Target, ubiquinone menaquinone biosynthesis methyltransferase from Botryosphaeriaceae: MSAATPTQDGRRQPVTSLLTIGLDLDWAAAHLGHKLDMPTVRAAVAKGLQEFDAVPDLFHETYFFVPDDDDEVDNNNQENDDDRIRDEGRGVWAESERKIRGGGHQGRPWDGVCIGWGLRGQPDMTVVFERMVNLVREASPGSRLVFAGPAADHFGTAKRNWPNLRKVDQ

Starting nanobody, numbered sequentially: EVQLLESGGGEVQPGGSLRLSCAASGFTINLYNMHWYRQAPGKQREWVSTITIDGRTEYAESVKGRFTISRDNAKNTLYLQMSSLRAEDTAVYYCARTRSTRRRPDVWGQGTLVTVKP

Co-folded model of the target and the binder:
Amino acid sequence: MSAATPTQDGRRQPVTSLLTIGLDLDWAAAHLGHKLDMPTVRAAVAKGLQEFDAVPDLFHETYFFVPDDDDEVDNNNQENDDDRIRDEGRGVWAESERKIRGGGHQGRPWDGVCIGWGLRGQPDMTVVFERMVNLVREASPGSRLVFAGPAADHFGTAKRNWPNLRKVDQ
Amino acid sequence: EVQLLESGGGEVQPGGSLRLSCAASGFTINLYNMHWYRQAPGKQREWVSTITIDGRTEYAESVKGRFTISRDNAKNTLYLQMSSLRAEDTAVYYCARTRSTRRRPDVWGQGTLVTVKP
């Protein structure tokens, strides 16, 4: 019976885990700002992420990807010798893999990886998008790939894939 | 213009409490990881606490259980509630932001002084 669910085995209560990978909004403003209304985009993304806070059965993490922060590029040319913060970054693709492979809730593999519209819907981002999809497939093969559309409806995207998710403030 | 402005510092007795605020302007606070750092006289700046984009909190061992980081997205403001203050908490406290792929902050506040008098 449902009332007899063990509490210690109930520590595995179903928590859906979702990693959202979005295009970094400062990078997007600098490189795509002529094509996008960036204040509107920022507001929509912020609101969408805040809605996840009202979903108690969702463990979520947000990662904003910066396309040209790859350590394969020589950032230490002579004109940039004092840019010490790039050593801390260690390349965006390595960090992306670490986030995806490392799992989410209690270290378990991500149930889903959501790729945002900034990465998927921009023609200039096609090669980055392709590489990211293949990285998710390689690093977390059990994760469902989930795609946000241009409306940035993050909760609706999650609910489409896990219909039992509910906001508690409705 | 992107800015962080701390307030709420002051003098307090040991065991006392203070609440620091950090007003953010020019960006939306929950799109970044937000941090408190502190720097005591003659020492290196040290990490104190973080609240992530997704609202998860982390604390340096030296402050765990005594300090609470929080934010108010409607006011675009970060907070540090400090309690059970000790002489070693005397420092200039800074708020800072990082982009999610970075560990080093790209924006710092000017700091607010907290003095715990013996």
């Amino acid at each position: 019976m449902s009332a007899a669910t063990p509490t210690q085995d109930g520590r595995r209560q179903p928590v859906t885990s979702l990693l959202t990978i979005g295009l970094d909004l400062d990078w997007a403003a600098a490189h795509l700002g002529h094509k996008l209304d960036m204040p509107t985009v920022r507001a929509a993304v912020a609101k969408g992420l805040q809605e996840f806070d009202a979903v108690p059965d969702l463990f979520h993490e947000t990662y904003f990807f910066v396309p040209d922060d790859d350590d394969e590029v020589d950032n230490n040319n002579q004109e940039n010798d004092d840019d010490r913060i790039r050593d801390e970054g260690r390349g965006v693709w390595a960090e992306s893999e670490r986030k995806i492979r490392g799992g989410g809730h209690q270290g378990r593999p991500w149930d889903g990886v959501c790729i945002g519209w900034g990465l998927r819907g921009q023609p200039d981002m096609t090669v980055v998008f392709e590489r990211m999809v293949n990285l998710v497939r390689e690093a977390s093969p059990g994760s469902r790939l989930v795609f946000a559309g241009p409306a940035a409806d993050h909760f609706g995207t999650a609910k489409r894939n896990w219909p039992n998710l509910r906001k508690v403030d409705q | 213009e992107v800015q962080l402005l701390e307030s709420g510092g002051g003098e307090v007795q040991p065991g006392g409490s203070l609440r620091l605020s950090c007003a953010a302007s020019g960006f939306t606070i929950n799109l970044y990881n937000m941090h408190w750092y502190r720097q005591a006289p003659g020492k290196q700046r040290e990490w104190v606490s973080t609240i992530t984009i997704d609202g998860r909190t982390e604390y340096a061992e030296s402050v765990k259980g005594r300090f609470t980081i929080s934010r108010d997205n409607a006011k675009n403001t970060l907070y540090l509630q400090m309690s059970s203050l000790r002489a070693e908490d005397t420092a200039v406290y800074y708020c800072a932001r990082t982009r999610s792929t970075r560990r080093r902050p790209d924006v710092w506040g000017q700091g607010t002084l907290v003095t715990v008098k013996p």

All structures and binding outcomes here were computed predictions, not laboratory measurements.

## Design 1: T101->R

The CDR3 substitution T101->R ranked worse than the starting nanobody, which remained the working design. Threonine had rested against target Y63. Arginine formed salt bridges with target D69 and E95 but approached the positive R84, and the shifted binder lost its R56 salt bridge to target E61. Those costs may have outweighed the gains.

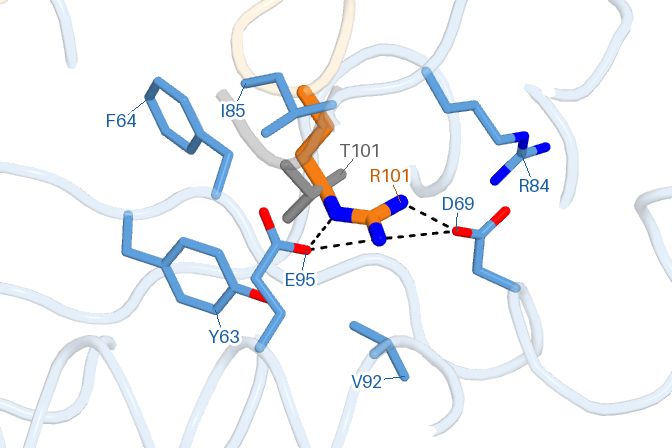
T101->R, with the old side chain gray, the new one orange, and target residues including Y63, D69, R84 and E95 blue. The close-ups each come from a single predicted structure, whose polar contacts are dashed; the discussion ignores those that don't recur across predictions.

## Design 2: S100->W

With S100->W in CDR3, the modelled interface deteriorated sharply. Tryptophan still touched target F64 but lost serine's hydrogen bond to its backbone. The binder moved, perhaps to accommodate the bulky ring, and its R102 lost a salt bridge to target D69.

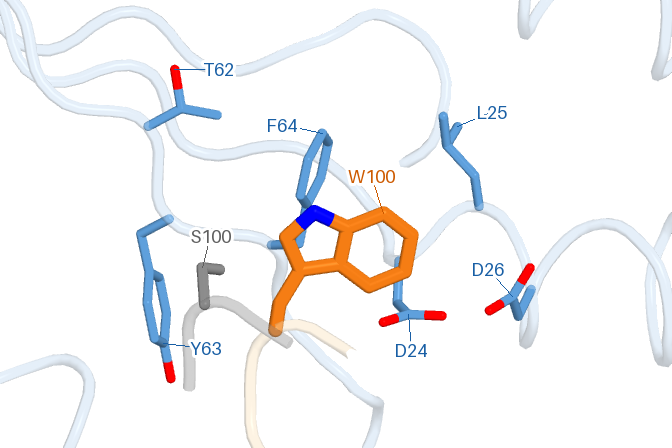
S100->W beside target T62, Y63 and F64.

## Design 3: R104->K

R104->K in CDR3 left the ranking essentially unchanged and was not kept. Arginine had contacted target I85 and E88, whereas lysine lay against target N77. The original contacts thus appeared replaceable, at least with the positive charge preserved.

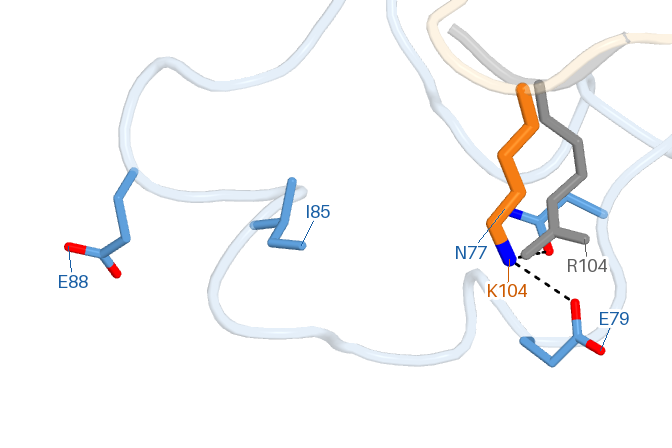
R104->K with target N77, I85 and E88.

## Design 4: R56->N

The CDR2 substitution R56->N ranked far worse, and the binder could not be placed reliably. Arginine had touched target F59, hydrogen-bonded to the H60 backbone and paired with E61. Short, neutral asparagine probably lacked the reach and charge to hold this target strand.

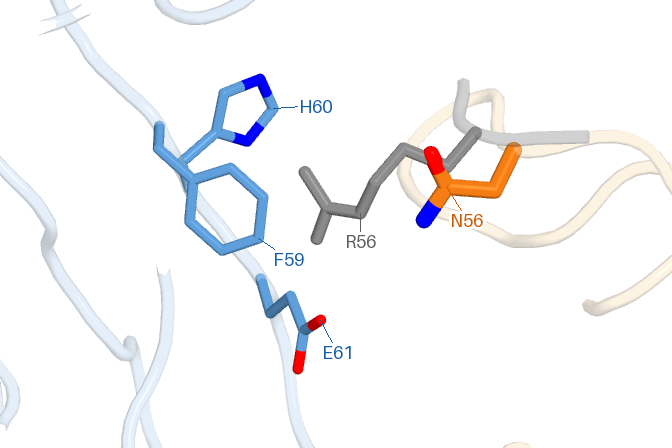
R56->N near target F59, H60 and E61.

## Design 5: R99->W

R99->W in CDR3 was expected to reduce affinity greatly, and no dependable binding mode emerged. Arginine had formed a salt bridge with target D24, and a large uncharged ring was probably a poor match for that acidic surface.

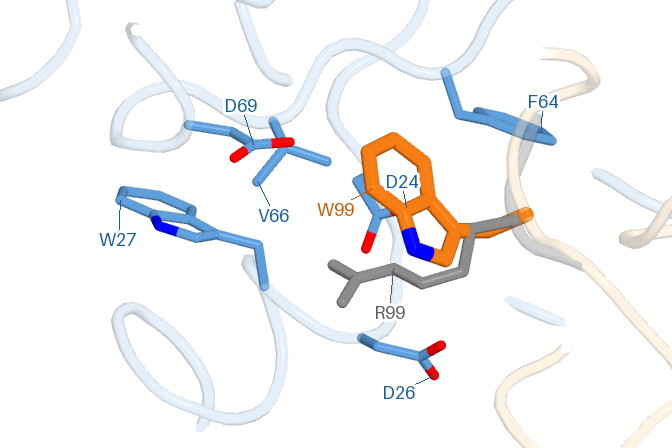
R99->W laid onto the working design's pose, with target D24, D26 and W27.

## Design 6: R103->I

R103->I, also in CDR3, ranked far worse and left the binder's position uncertain. Arginine had sat near target R98, so removing its charge might have relieved repulsion. The contacts did not explain the result.

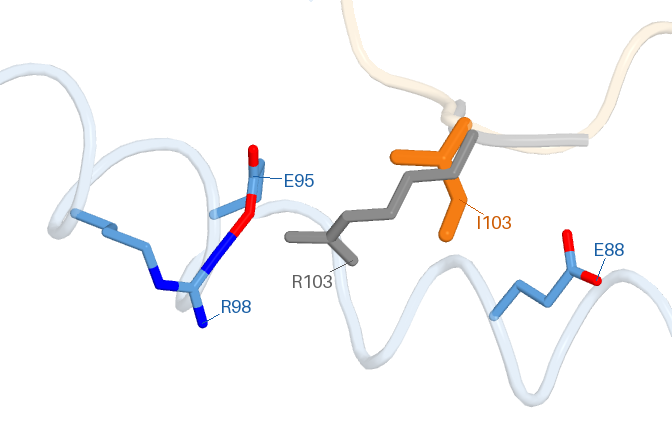
R103->I overlaid on the working design's pose, near target E88, E95 and R98.

## Design 7: D54->N

With D54->N in CDR2, the nanobody was predicted to bind more tightly and became the working design. Aspartate had hydrogen-bonded to target H60 and T62 while lying against E61. Asparagine kept the E61 contact and the bond to the T62 backbone, plausibly with less repulsion from the glutamate.

The binder also shifted, bringing its T28 against target A46, its Y32 into a hydrogen bond with target R42, and its R99 against target D26. Binder L31 left target F64, binder S100 lost its bond to the F64 backbone, and binder T101 left target Y63. The benefit may therefore have extended beyond the substituted site.

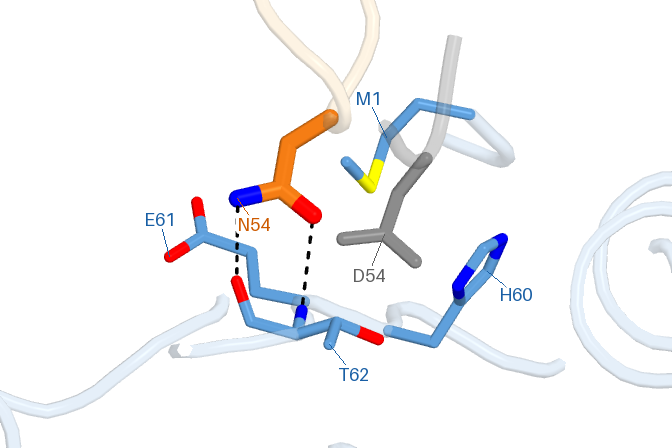
D54->N beside target H60, E61 and T62.

## Design 8: R99->F

R99->F in CDR3 ranked far worse than the new working design and yielded no trustworthy placement. Arginine had by now paired with both target D24 and D26. Phenylalanine, like tryptophan, offered no charge to complement them, the likely cause of the decline.

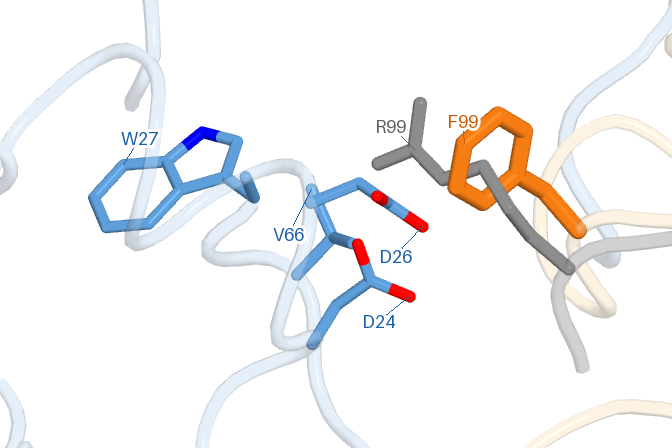
R99->F superimposed on the working design's pose, with target D24, D26 and W27.

## Design 9: N54->S

Predicted binding became much weaker with N54->S in CDR2. Serine hydrogen-bonded to the backbone of target H60 and T62 but gave up asparagine's contact with E61. The binder shifted, recovering several starting contacts and losing those its T28, Y32 and R99 had gained. Neutrality alone seemed insufficient here, and asparagine's shape probably mattered too.

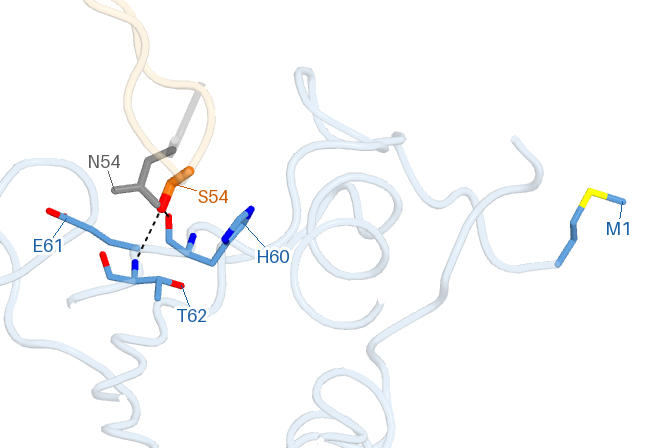
N54->S with target H60, E61 and T62.

## Design 10: T101->S

The modelled interface deteriorated with T101->S in CDR3. In the working design, threonine had hydrogen-bonded to target D24, nestled against F64 and V66, and shared a backbone bond with I85. Serine touched only target Y63, suggesting that threonine's methyl group helped seat the loop.

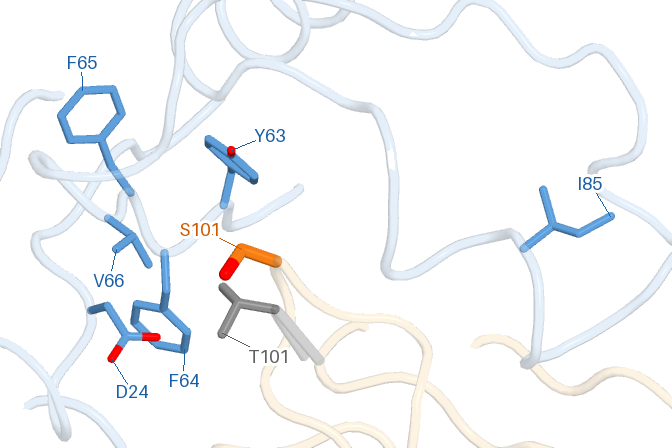
T101->S among target D24, Y63, F64 and V66.

## Design 11: N54->V

N54->V in CDR2 ranked far worse, with no convincing bound arrangement. Asparagine had hydrogen-bonded to the target T62 backbone. Valine's branched, nonpolar side chain could not do so and probably fitted poorly against that polar strand.

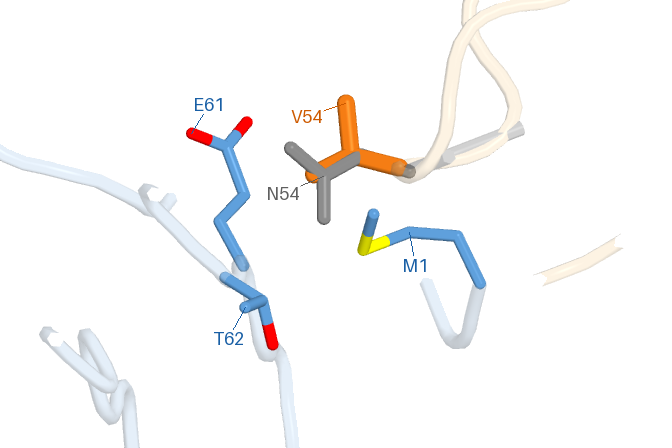
N54->V laid onto the working design's pose, beside target E61 and T62.

## Design 12: I53->Y

The CDR2 substitution I53->Y was expected to reduce affinity substantially. Tyrosine retained isoleucine's contacts with target T62 and F64 and added a hydrogen bond to the T62 backbone. However, binder T101 lost its hold on target D24 and F64, so the larger ring may have disturbed CDR3.

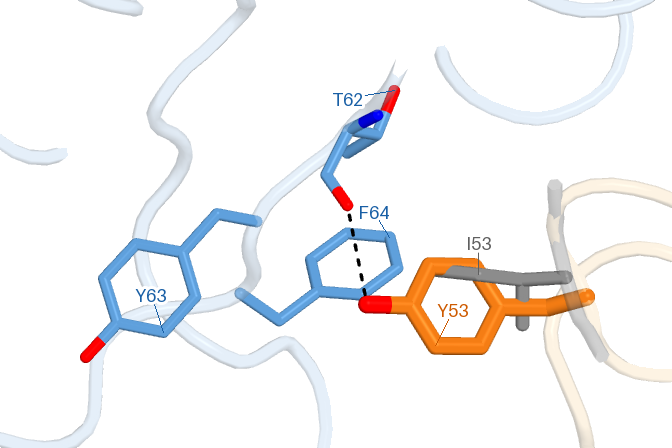
I53->Y next to target T62, Y63 and F64.

## Design 13: R99->N

With R99->N in CDR3, the design ranked far worse. The salt bridges to target D24 and D26 disappeared, and asparagine only grazed D24 and V66. The binder moved, bringing its framework Y37 and W47 to target D82 and R84. Since a polar amide also failed to replace arginine, charge and reach appeared to be what counted.

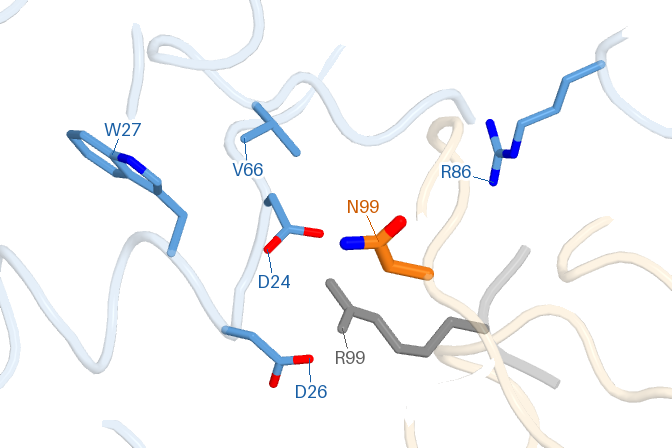
R99->N with target D24, D26 and V66.

## Design 14: T28->I

T28->I in CDR1 improved the modelled interface and joined D54->N in the working design. Threonine had touched only target A46, while isoleucine also reached R42, a helical turn away. Extra nonpolar packing plausibly helped, although CDR3 contacts changed too, with binder R102 switching its salt bridge from target D83 to D69.

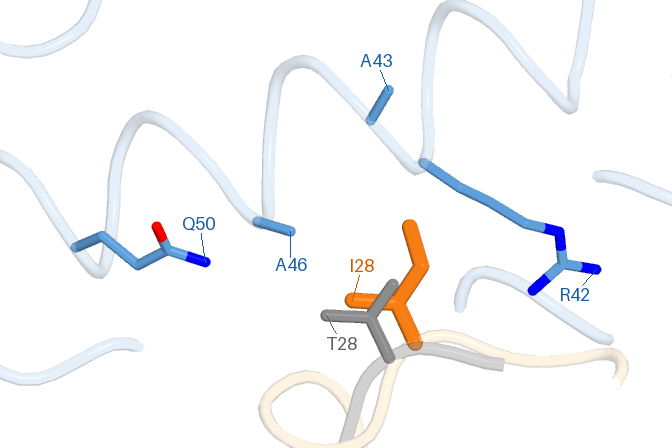
T28->I alongside target R42, A43 and A46.

## Design 15: T101->S

Repeated on the updated working design, T101->S again ranked worse. Serine kept the hydrogen bond to target D24 and gained a backbone bond with I85, but lost threonine's packing against target F64, F65 and V66. This strengthened the inference that the methyl group mattered.

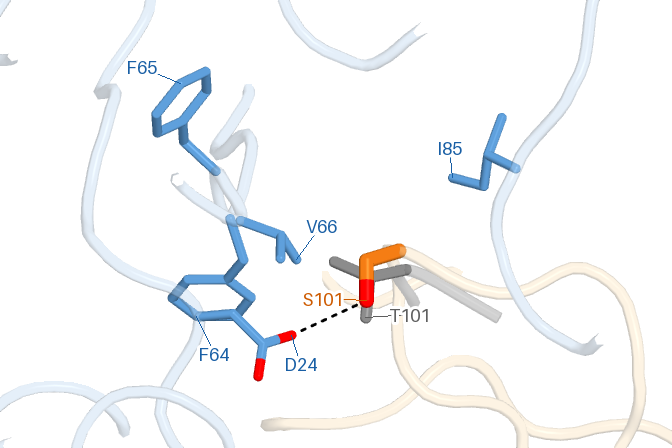
T101->S near target D24, F64, F65, V66 and I85.

## Design 16: L31->Y

The nanobody carrying L31->Y in CDR1 was predicted to bind far more weakly, and its orientation was unresolved. Leucine had fitted among target L25, R42, V45 and A46. That largely nonpolar helical patch probably could not accommodate a longer ring bearing a hydroxyl.

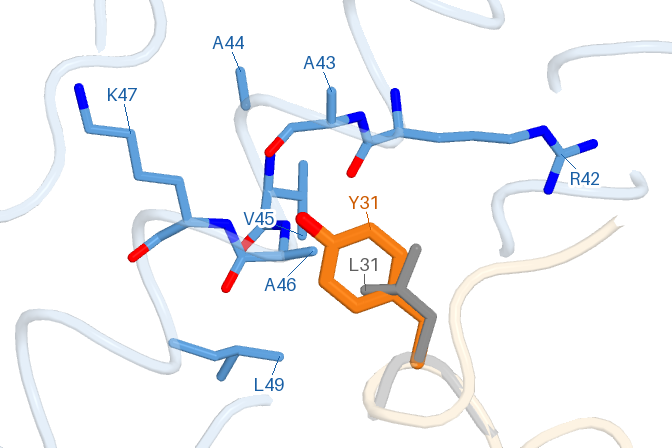
L31->Y overlaid on the working design's pose, with target R42, V45 and A46.

## Design 17: I28->G

I28->G in CDR1 ranked far worse. Isoleucine had covered target R42 and A46, but glycine scarcely reached A46, and binder L31 lost contact with target L25 and R42. The preference for isoleucine over both threonine and glycine suggested a need for nonpolar bulk, though added loop flexibility may also have hurt.

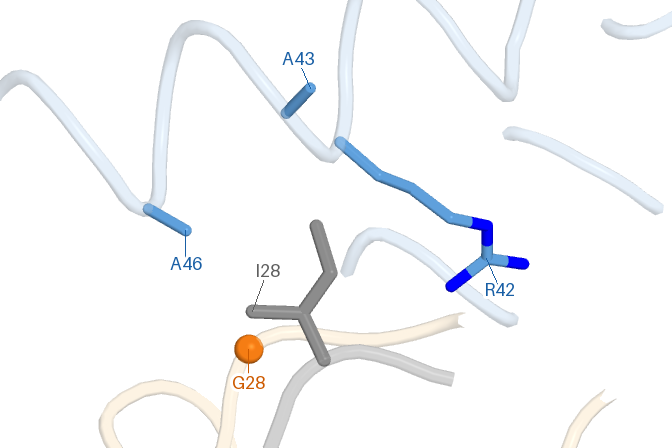
I28->G beside target R42, A43 and A46.

## The final design and the target's preferences

The best was design 14, carrying T28->I and D54->N. It ranked far better than the start, and its interface was predicted with confidence.

Final nanobody: EVQLLESGGGEVQPGGSLRLSCAASGFIINLYNMHWYRQAPGKQREWVSTITINGRTEYAESVKGRFTISRDNAKNTLYLQMSSLRAEDTAVYYCARTRSTRRRPDVWGQGTLVTVKP

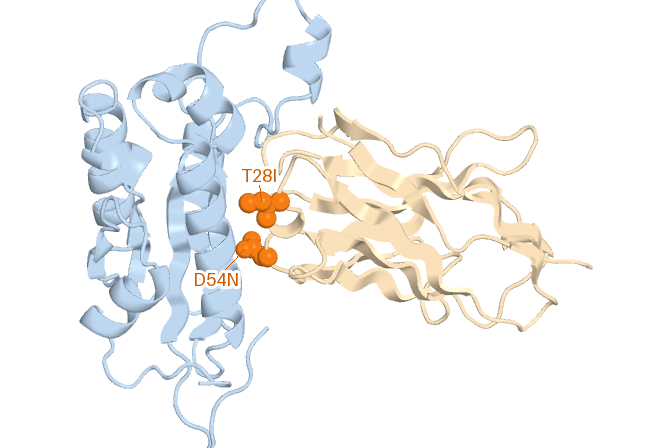
The final complex, with the target pale blue, the binder pale orange, and the substituted I28 and N54 side chains as orange spheres.

Against the target helix bearing R42 and A46, the predictions favored aliphatic side chains: isoleucine at binder position 28 and leucine at 31. Along the target's E61 to F64 stretch, they favored binder I53 for packing, the neutral amide of N54 for backbone hydrogen bonding, and positive R56 opposite target E61. The acidic target pair D24 and D26 was best served by binder R99, with binder T101 offering a hydroxyl to target D24 and packing against F64 to V66. Binder N30, Y32 and R102 also made polar contacts but were never varied.

The predictions disfavored aromatic replacements at binder positions 31, 53, 99 and 100, uncharged replacements for R56, R99 and R103, and trimming I28, N54 or T101. Valine at 54 and arginine at 101 also ranked lower, while lysine at 104 was tolerated in the starting design. New local bonds were a poor guide when contacts elsewhere were lost with them.